The target is a DUF1508 domain-containing protein from Pandoraea, possibly a single domain of it.

Target sequence: MSGTFELRRAANGDFTFRLVSSQGQIIVSSANYKARASARNGIASVRKNALESGRYERRISTAGRHYFILKARNGEPIAQSPMLASDQDVQAAIDLLKQTVTEADVADVSL

Starting binder, a nanobody numbered sequentially along its chain: EVQLVESGGGLVRAGGSLRLSCAASLRTSGIFINTMGWFRQDPGKEREFVAAIEWIDGSTSYPDSVKGRFTISKDNARNAVYLQMNNLKPEDTAVYYCAVTAVTARTLPETYYWGQGTQVTVSS

In silico complex, binder last:
């Protein structure tokens, strides 16, 4: 079983996507996009960049939680993990993203 | 970048309940919401943390002073959070501020965005 990129439209008309594992865990979420095509390009960017170990930035939130940001080649953030309890959990989430991204389908529920 | 609109404050007797609402308007693209929540402030004092919800996974945080009485929830489709306040006490009287933390396309530090505040008054 493989994960799914879910592309959704919010009530305000913005588009977002998230990658969900086969067990329903949210692996990463996108920023907001103003256009559907931009969100689809973001999905393609995640597939490409997630396999590059140099594209990950580990961070600590203001509340002390651990997370990562996936970046494009030019340094632009394209996806963010949920808040996690430890740096070890961040590494596990990165590993899961790498394992999931190649075969994940796209479910476009924005229409 | 992020505009917050609060509602639901007012006057209530001790033991009563109120529900606060806050909606975030994202004016540009490239905004990653991390945490939404509530702070409160008495005049002349520092803002006090009240409740937070992590935007992606929904985990919640509360200080001991409100734990068990206040519940934060979210609606991701509306970019909104709600604070259900039960068993209110006079010491809960304050201006309540909605807050959002977010990371933008610039990737530099997580930034707070604040609402205008809504008054909650709990009478004896």
């Amino acid at each position: 079983m493989s994960g799914t990129f879910e592309l959704r439209r919010a009530a305000n008309g913005d588009f977002t996507f998230r990658l969900v594992s086969s067990q329903g865990q949210i692996i990463v979420s996108s920023a907001n996009y103003k256009a559907r095509a931009s969100a689809r390009n973001g999905i393609a960017s995640v597939r490409k960049n997630a396999l590059e170990s140099g594209r990950y930035e580990r961070r600590i939130s203001t509340a002390g939680r651990h997370y990562f940001i996936l970046k494009a080649r030019n340094g632009e953030p394209i996806a963010q993990s949920p808040m996690l309890a430890s740096d070890q959990d961040v590494q596990a989430a990165i590993d899961l993203l790498k394992q999931t991204v190649t075969e994940a389908d796209v479910a476009d529920v924005s229409l | 970048e992020v505009q917050l609109v609060e509602s639901g404050g007012g006057l209530v007797r001790a033991g009563g309940s109120l529900r606060l609402s806050c909606a975030a308007s994202l004016r540009t693209s490239g905004i990653f919401i991390n945490t939404m929540g509530w702070f409160r402030q008495d005049p002349g004092k520092e803002r006090e943390f009240v409740a937070a919800i992590e935007w992606i996974d929904g985990s919640t945080s509360y200080p001991d002073s409100v734990k068990g009485r206040f519940t934060i929830s979210k609606d991701n489709a509306r970019n909104a959070v709600y604070l259900q306040m039960n068993n209110l006490k006079p010491e809960d009287t304050a201006v309540y501020y909605c807050a959002v933390t977010a990371v933008t396309a610039r990737t530099l530090p997580e930034t707070y965005y604040w609402g205008q505040g809504t008054q909650v008054t709990v009478s004896s």

All structures and binding outcomes here are computed predictions, and none has been measured.

The first trial combines S29T, A105I and E110T, and the predicted effect on binding is strongly detrimental. In CDR1, Thr29 settles against the target's Tyr33 and Lys34, and in CDR3, Ile105 reaches the target's Glu76. However, the binder's Glu110, also in CDR3, lies against the target's Ser61 and Thr62 and hydrogen bonds to the Thr62 backbone, and the shorter threonine gives all this up. That loss may matter, but the mutations cannot be judged separately.

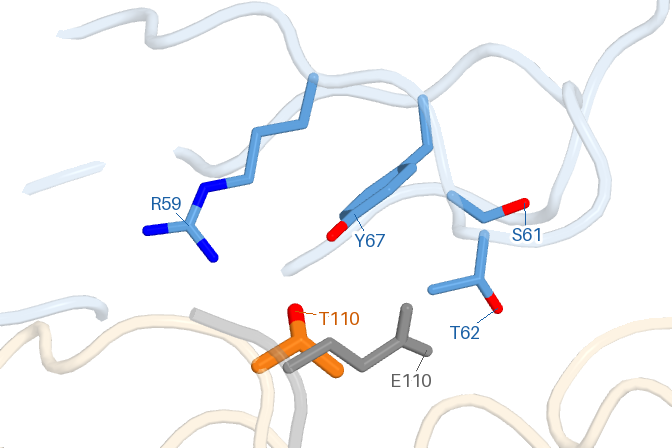
E110T is shown near the target's Arg59, Ser61, Thr62 and Tyr67, with the old side chain gray, the new one orange and target residues blue. Only one of the repeated predictions is pictured each time, with dashes for its possible hydrogen bonds; the discussion ignores those that don't recur across predictions.

If I33K, S59D and T104I are tested together, they should come out behind the running best, still the starting design. The binder's position 33 only grazes the target's Gln80, and position 59 the target's Arg65, both before and after. Ile104 loses threonine's faint contact with the target's Pro77. These small changes do not explain the decline.

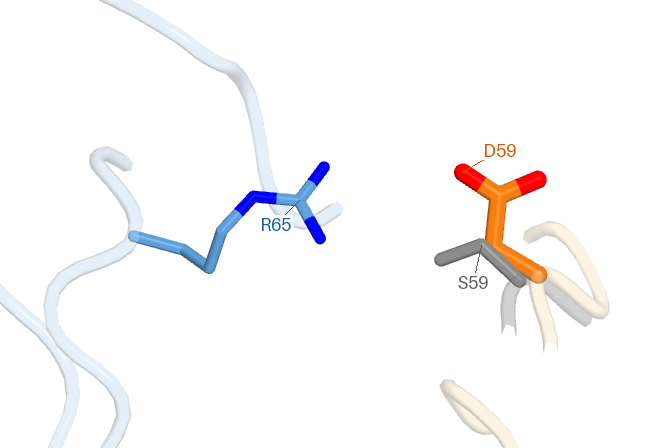
S59D is shown with the target's Arg65.

Per the model, binding after I56F moves downward relative to the running best. In CDR2, Ile56 rests on the target's Ile26, Ser29 and Pro82. Phenylalanine keeps the last two but loses Ile26, which suggests that a compact, branched side chain fits here better than a flat ring.

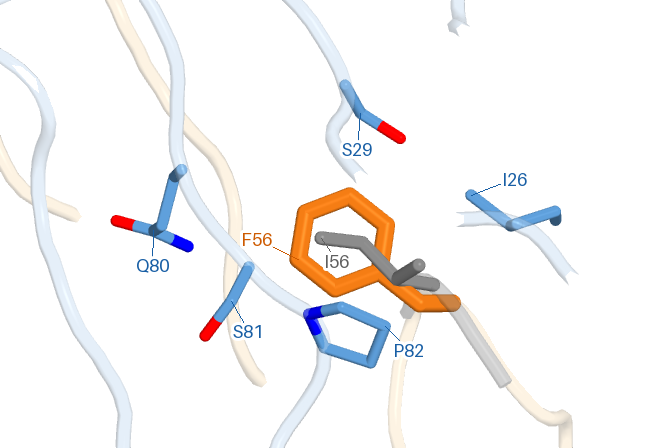
I56F is shown with the target's Ile26, Ser29, Gln80 and Pro82.

The computed effect of T28L, F32Y and E110L is severely detrimental, and the variant cannot be placed reliably on the target. In the running best, the binder's Thr28 hydrogen bonds through its backbone to the target's Asn32, while the binder's Phe32 nestles among the target's Ser30, Ala31 and Pro77 through Gln80. A tyrosine hydroxyl could crowd that site, but leucine at 110 also removes a hydrogen-bonding side chain, so the cause is uncertain.

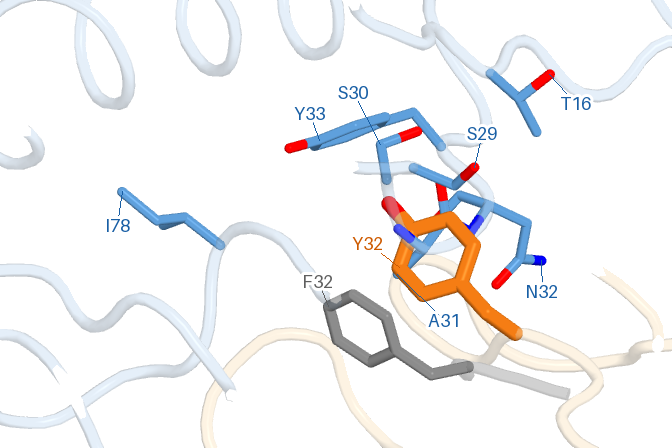
F32Y is laid onto the earlier design's pose, near the target's Ser30, Ala31, Asn32 and Ile78.

If Y112I is tested, it should finish about level with the running best. The Tyr112 ring in CDR3 leans on the target's Thr62, whereas isoleucine makes no lasting contact. The ring appears dispensable, but with no predicted gain the mutation is not kept.

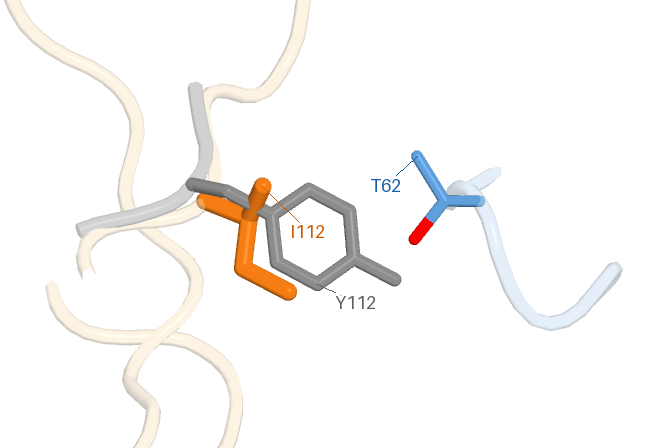
Y112I is shown with the target's Thr62.

With D57S, modelled binding moves upward. Asp57 in CDR2 only brushes the target's Met83, serine has no stable partner, and the binder's Glu110 loses its packing against the target's Thr62. The contacts do not explain the gain, although removing a charge beside a nonpolar surface might help. D57S is carried forward into the running best.

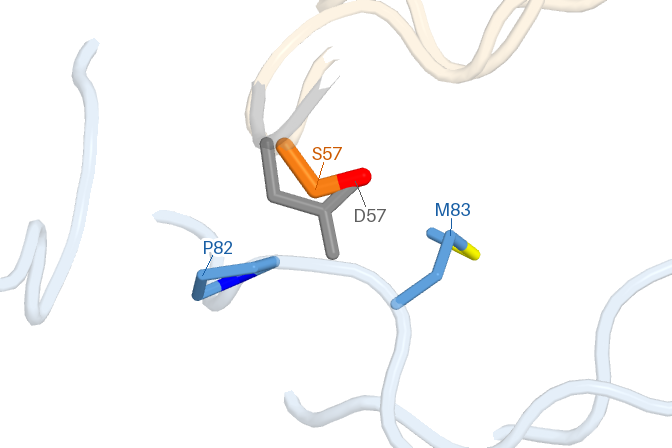
D57S is shown with the target's Pro82 and Met83.

The predicted effect of L26I with L108Y is sharply detrimental. In CDR1, Ile26 keeps the backbone hydrogen bond to the target's Lys34 but loses leucine's packing on the target's Asn32. Backbone hydrogen bonds from the binder's Thr28, Gly30 and Ile31 to that asparagine are lost too. In CDR3, position 108 shifts from the target's Pro77 to Arg59. The loosened CDR1 is a plausible cause, though either mutation could be responsible.

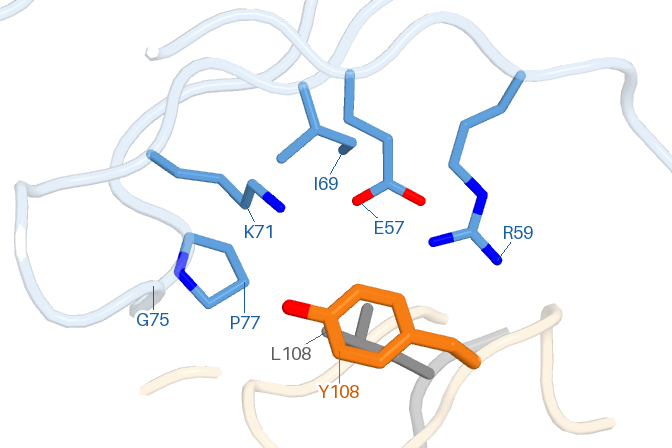
L108Y is shown with the target's Arg59, Ile69 and Pro77.

If N34Y and A105L are tested together, they should fall far behind the running best, and no dependable binding pose emerges. The binder's Asn34, in CDR1, hydrogen bonds to the target's Gln80 and rests on Met83, while the binder's Ala105 just skims the target's Glu76 and Pro77. Both mutations add bulk where space may be limited.

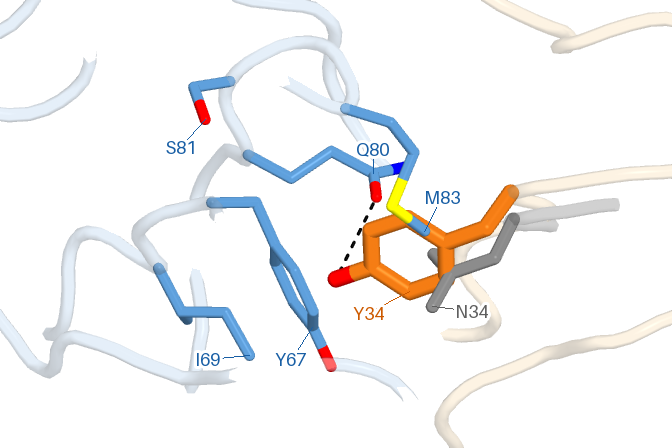
N34Y is shown with the target's Tyr67, Gln80 and Met83.

Per the model, A105L alone moves binding downward. Leucine now presses against the target's Glu76 and Pro77, so more contact is not automatically better. A large nonpolar group beside a charged glutamate may be a poor match, as it may have been with Ile105. The drop is milder than in the previous trial, suggesting that N34Y adds a penalty there.

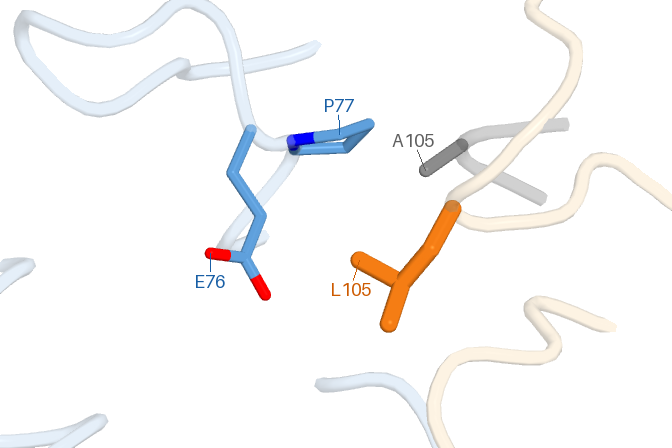
A105L is shown with the target's Glu76 and Pro77.

The computed effect of F32G with I56M is strongly detrimental, leaving no trustworthy pose. Glycine removes the ring that lies between the target's Ser30–Ala31 loop and its Ile78–Gln80 strand. Methionine puts a flexible chain in place of the branched one against the target's Ile26, Ser29 and Pro82. Losing the ring seems the larger change, but it is not isolated.

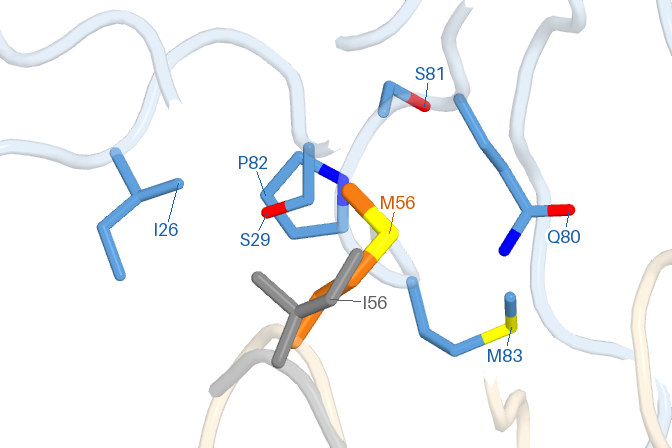
I56M is laid onto the earlier design's pose, near the target's Ile26, Ser29 and Pro82.

If T28D and F32Y are tested, they should land well behind the running best, again by a large margin and without a reliable pose. Aspartate adds a charge where the binder's backbone meets the target's Asn32, and tyrosine adds a polar tip to the closely surrounded ring. Both trials containing F32Y fare poorly, but both also alter the binder's Thr28.

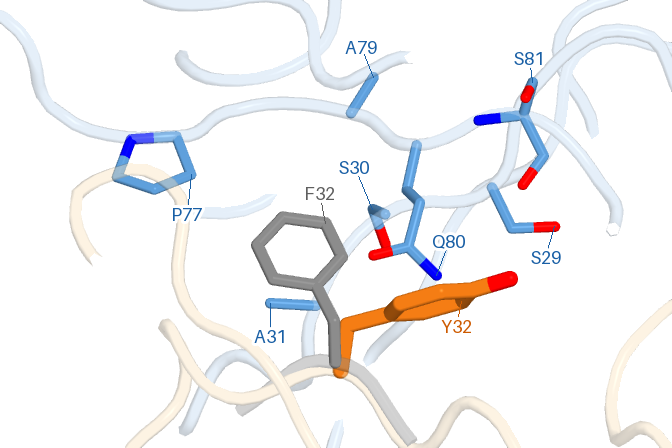
F32Y is laid onto the earlier design's pose, near the target's Ser30, Ala31, Pro77 and Gln80.

After T101L and V103W, both in CDR3, predicted binding moves upward. Val103 only skirts the target's Arg59, Tyr67, Ile69 and Gln80, whereas tryptophan covers Ile69 and Pro77 and hydrogen bonds to Gln80. An indole offers both a broad nonpolar face and an NH donor, which seems to suit this mixed surface. Leu101 firms up a faint contact with the target's Thr62 as the binder's Tyr112 loses its hold there. The binder's Ile33 and Ile56 also engage the target's Gln80. The two mutations share the credit and join the running best.

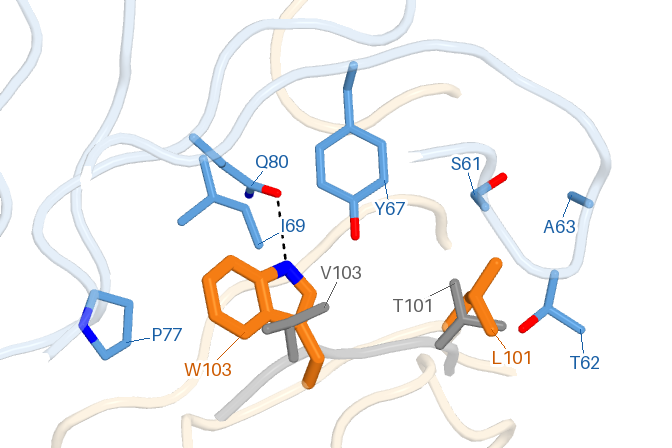
V103W and T101L are shown with the target's Thr62, Ile69, Pro77 and Gln80.

The modelled effect of N34Y with Y112R is heavily detrimental. Tyr34 extends asparagine's contact with the target's Met83 to Tyr67 and Gln80, hydrogen bonding to the latter, while Arg112 loses a marginal contact with the target's Thr62 and Ala63. Meanwhile, the binder's Leu101 loses its packing on Thr62, and Glu110 its hydrogen bonds to it. The larger residue at 34 may push CDR3 away, although arginine could contribute.

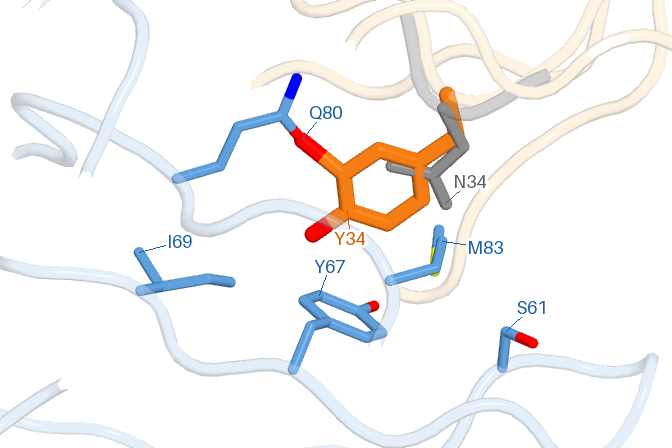
N34Y is shown with the target's Tyr67, Gln80 and Met83.

If T35F, P109K and Y112I are tested, they should come out ahead of the running best. Thr35 in CDR1 has no regular partner, but phenylalanine reaches the target's Ala63 and Met83, a nonpolar patch suited to a ring. Lys109 and Ile112 give up faint contacts and make no lasting new ones. Around the target's Arg59, the binder's Trp103 gains packing, Leu108 trades packing for a backbone hydrogen bond, and Glu110 loses a salt bridge. Leu101 also comes off the target's Thr62. Phe35 is the likeliest contributor, though it is not tested alone, and all three mutations are carried forward.

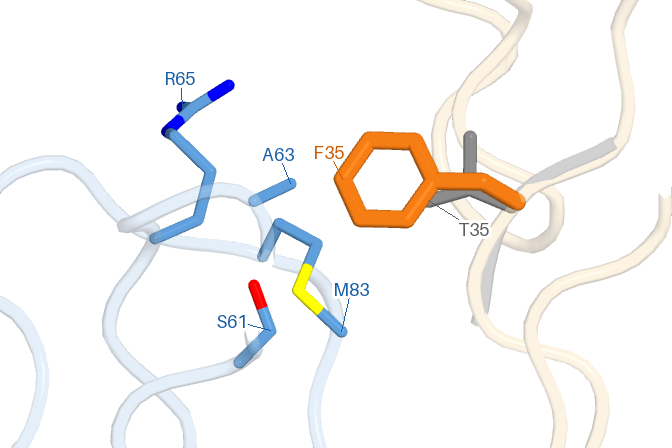
T35F is shown with the target's Ala63, Arg65 and Met83.

Per the model, T28S, G30D and F32I together send binding steeply downward, with no credible pose. The binder's Gly30 pairs backbone to backbone with the target's Asn32, and may need a conformation that aspartate adopts less easily. Serine trims neighboring position 28, and isoleucine cannot reproduce the flat face of the binder's Phe32. Any of these could unseat CDR1.

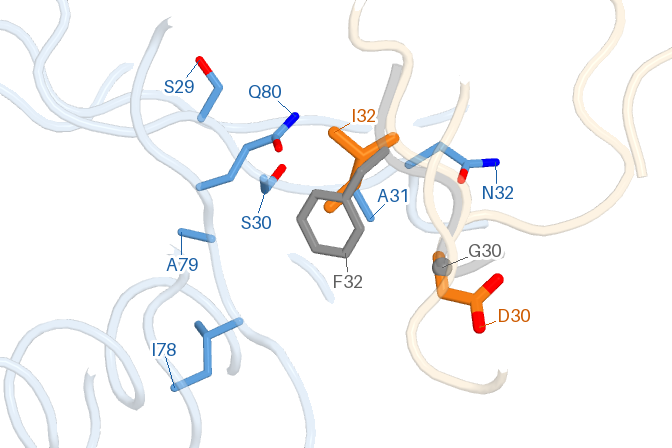
F32I and G30D are laid onto the earlier design's pose, near the target's Ser30, Ala31, Asn32 and Gln80.

The predicted effect of L26F is neutral, and it is not retained. Like leucine, phenylalanine rests on the target's Asn32 and keeps the backbone hydrogen bond to Lys34, while the binder's Ile31 adds packing on that asparagine. Both residues branch further from the backbone than isoleucine does, which may be why they preserve the contact that Ile26 lost.

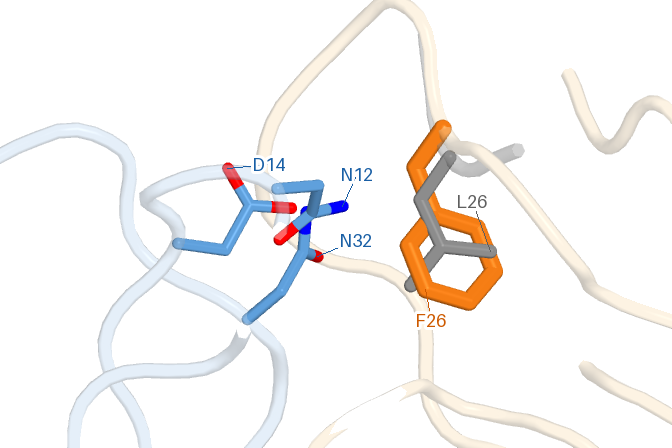
L26F is shown with the target's Asn12, Asp14 and Asn32.

If I33T is tested, it should sit roughly level with the running best. This CDR1 position loses its backbone hydrogen bond to the target's Gln80, and the binder's Glu54 loses a salt bridge with the target's Arg65. Neither interaction seems essential, and the running best stays as it is.

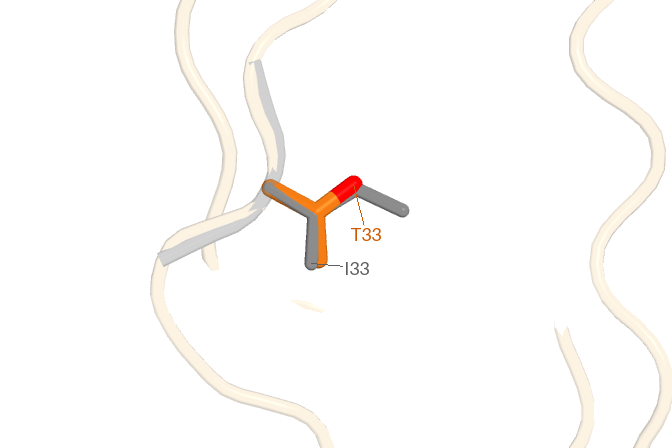
I33T is shown with no target residue close enough to draw.

With W103T and A105P, computed binding moves downward. Tryptophan spans the target's Arg59, Ile69, Pro77 and Gln80, whereas threonine only grazes Tyr67 and Gln80 and makes no hydrogen bond. Proline loses alanine's contact with the target's Pro77, and the binder's Ile33 and Ile56 let go of the target's Gln80. This supports a large ring at 103, although proline may also distort CDR3.

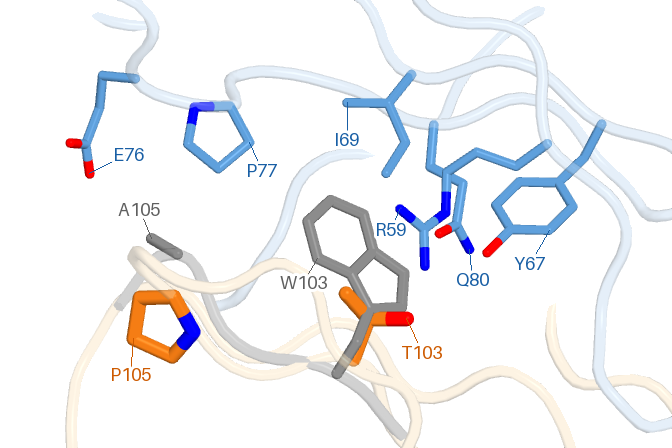
W103T and A105P are shown with the target's Arg59, Ile69, Pro77 and Gln80.

The best design overall carries T35F, D57S, T101L, V103W, P109K and Y112I. It is predicted to bind far better than the starting design, with a confidently modelled interface.

Final sequence: EVQLVESGGGLVRAGGSLRLSCAASLRTSGIFINFMGWFRQDPGKEREFVAAIEWISGSTSYPDSVKGRFTISKDNARNAVYLQMNNLKPEDTAVYYCAVLAWTARTLKETIYWGQGTQVTVSS

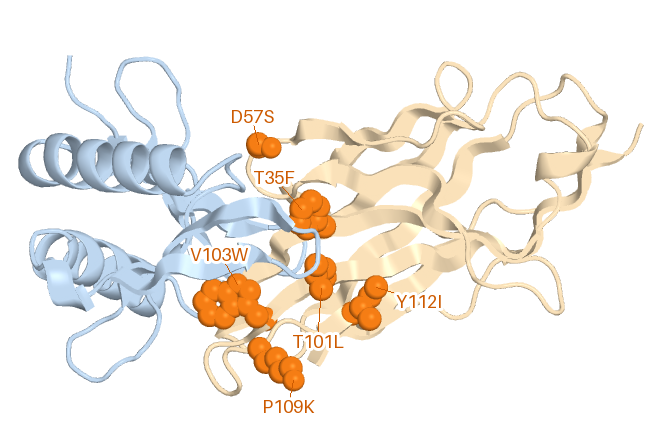
The whole final complex is shown with the target pale blue, the binder pale orange and the side chains that differ from the start as orange spheres.

For this target, the predictions favor a CDR1 whose backbone at Thr28, Gly30 and Ile31 hydrogen bonds to the target's Asn32, with leucine or phenylalanine at binder position 26 alongside. They favor keeping the binder's Phe32 against the target's Ser30, Ala31 and Pro77 through Gln80. Every variant changing that ring loses its pose, though each carries other mutations too.

Around the target's Gln80 and Met83, the preferred binder has a small polar Asn34, a branched Ile56 reaching the target's Ile26 and Pro82, and serine in place of aspartate at 57. Aromatic bulk appears useful where a small residue leaves target surface uncovered, with Trp103 over the target's Ile69 and Pro77, and Phe35 on its Ala63 and Met83. The binder's Glu110 is best kept for hydrogen bonding to the target's Thr62, while positions 33 and 112 tolerate some change.

The predictions argue against phenylalanine at binder position 56 and anything much larger than alanine at 105. Less certainly, they disfavor tyrosine at 34 and changes that disturb the CDR1 backbone. Added bulk can create new contacts and still weaken predicted binding, so the existing contacts deserve as much attention as the new ones.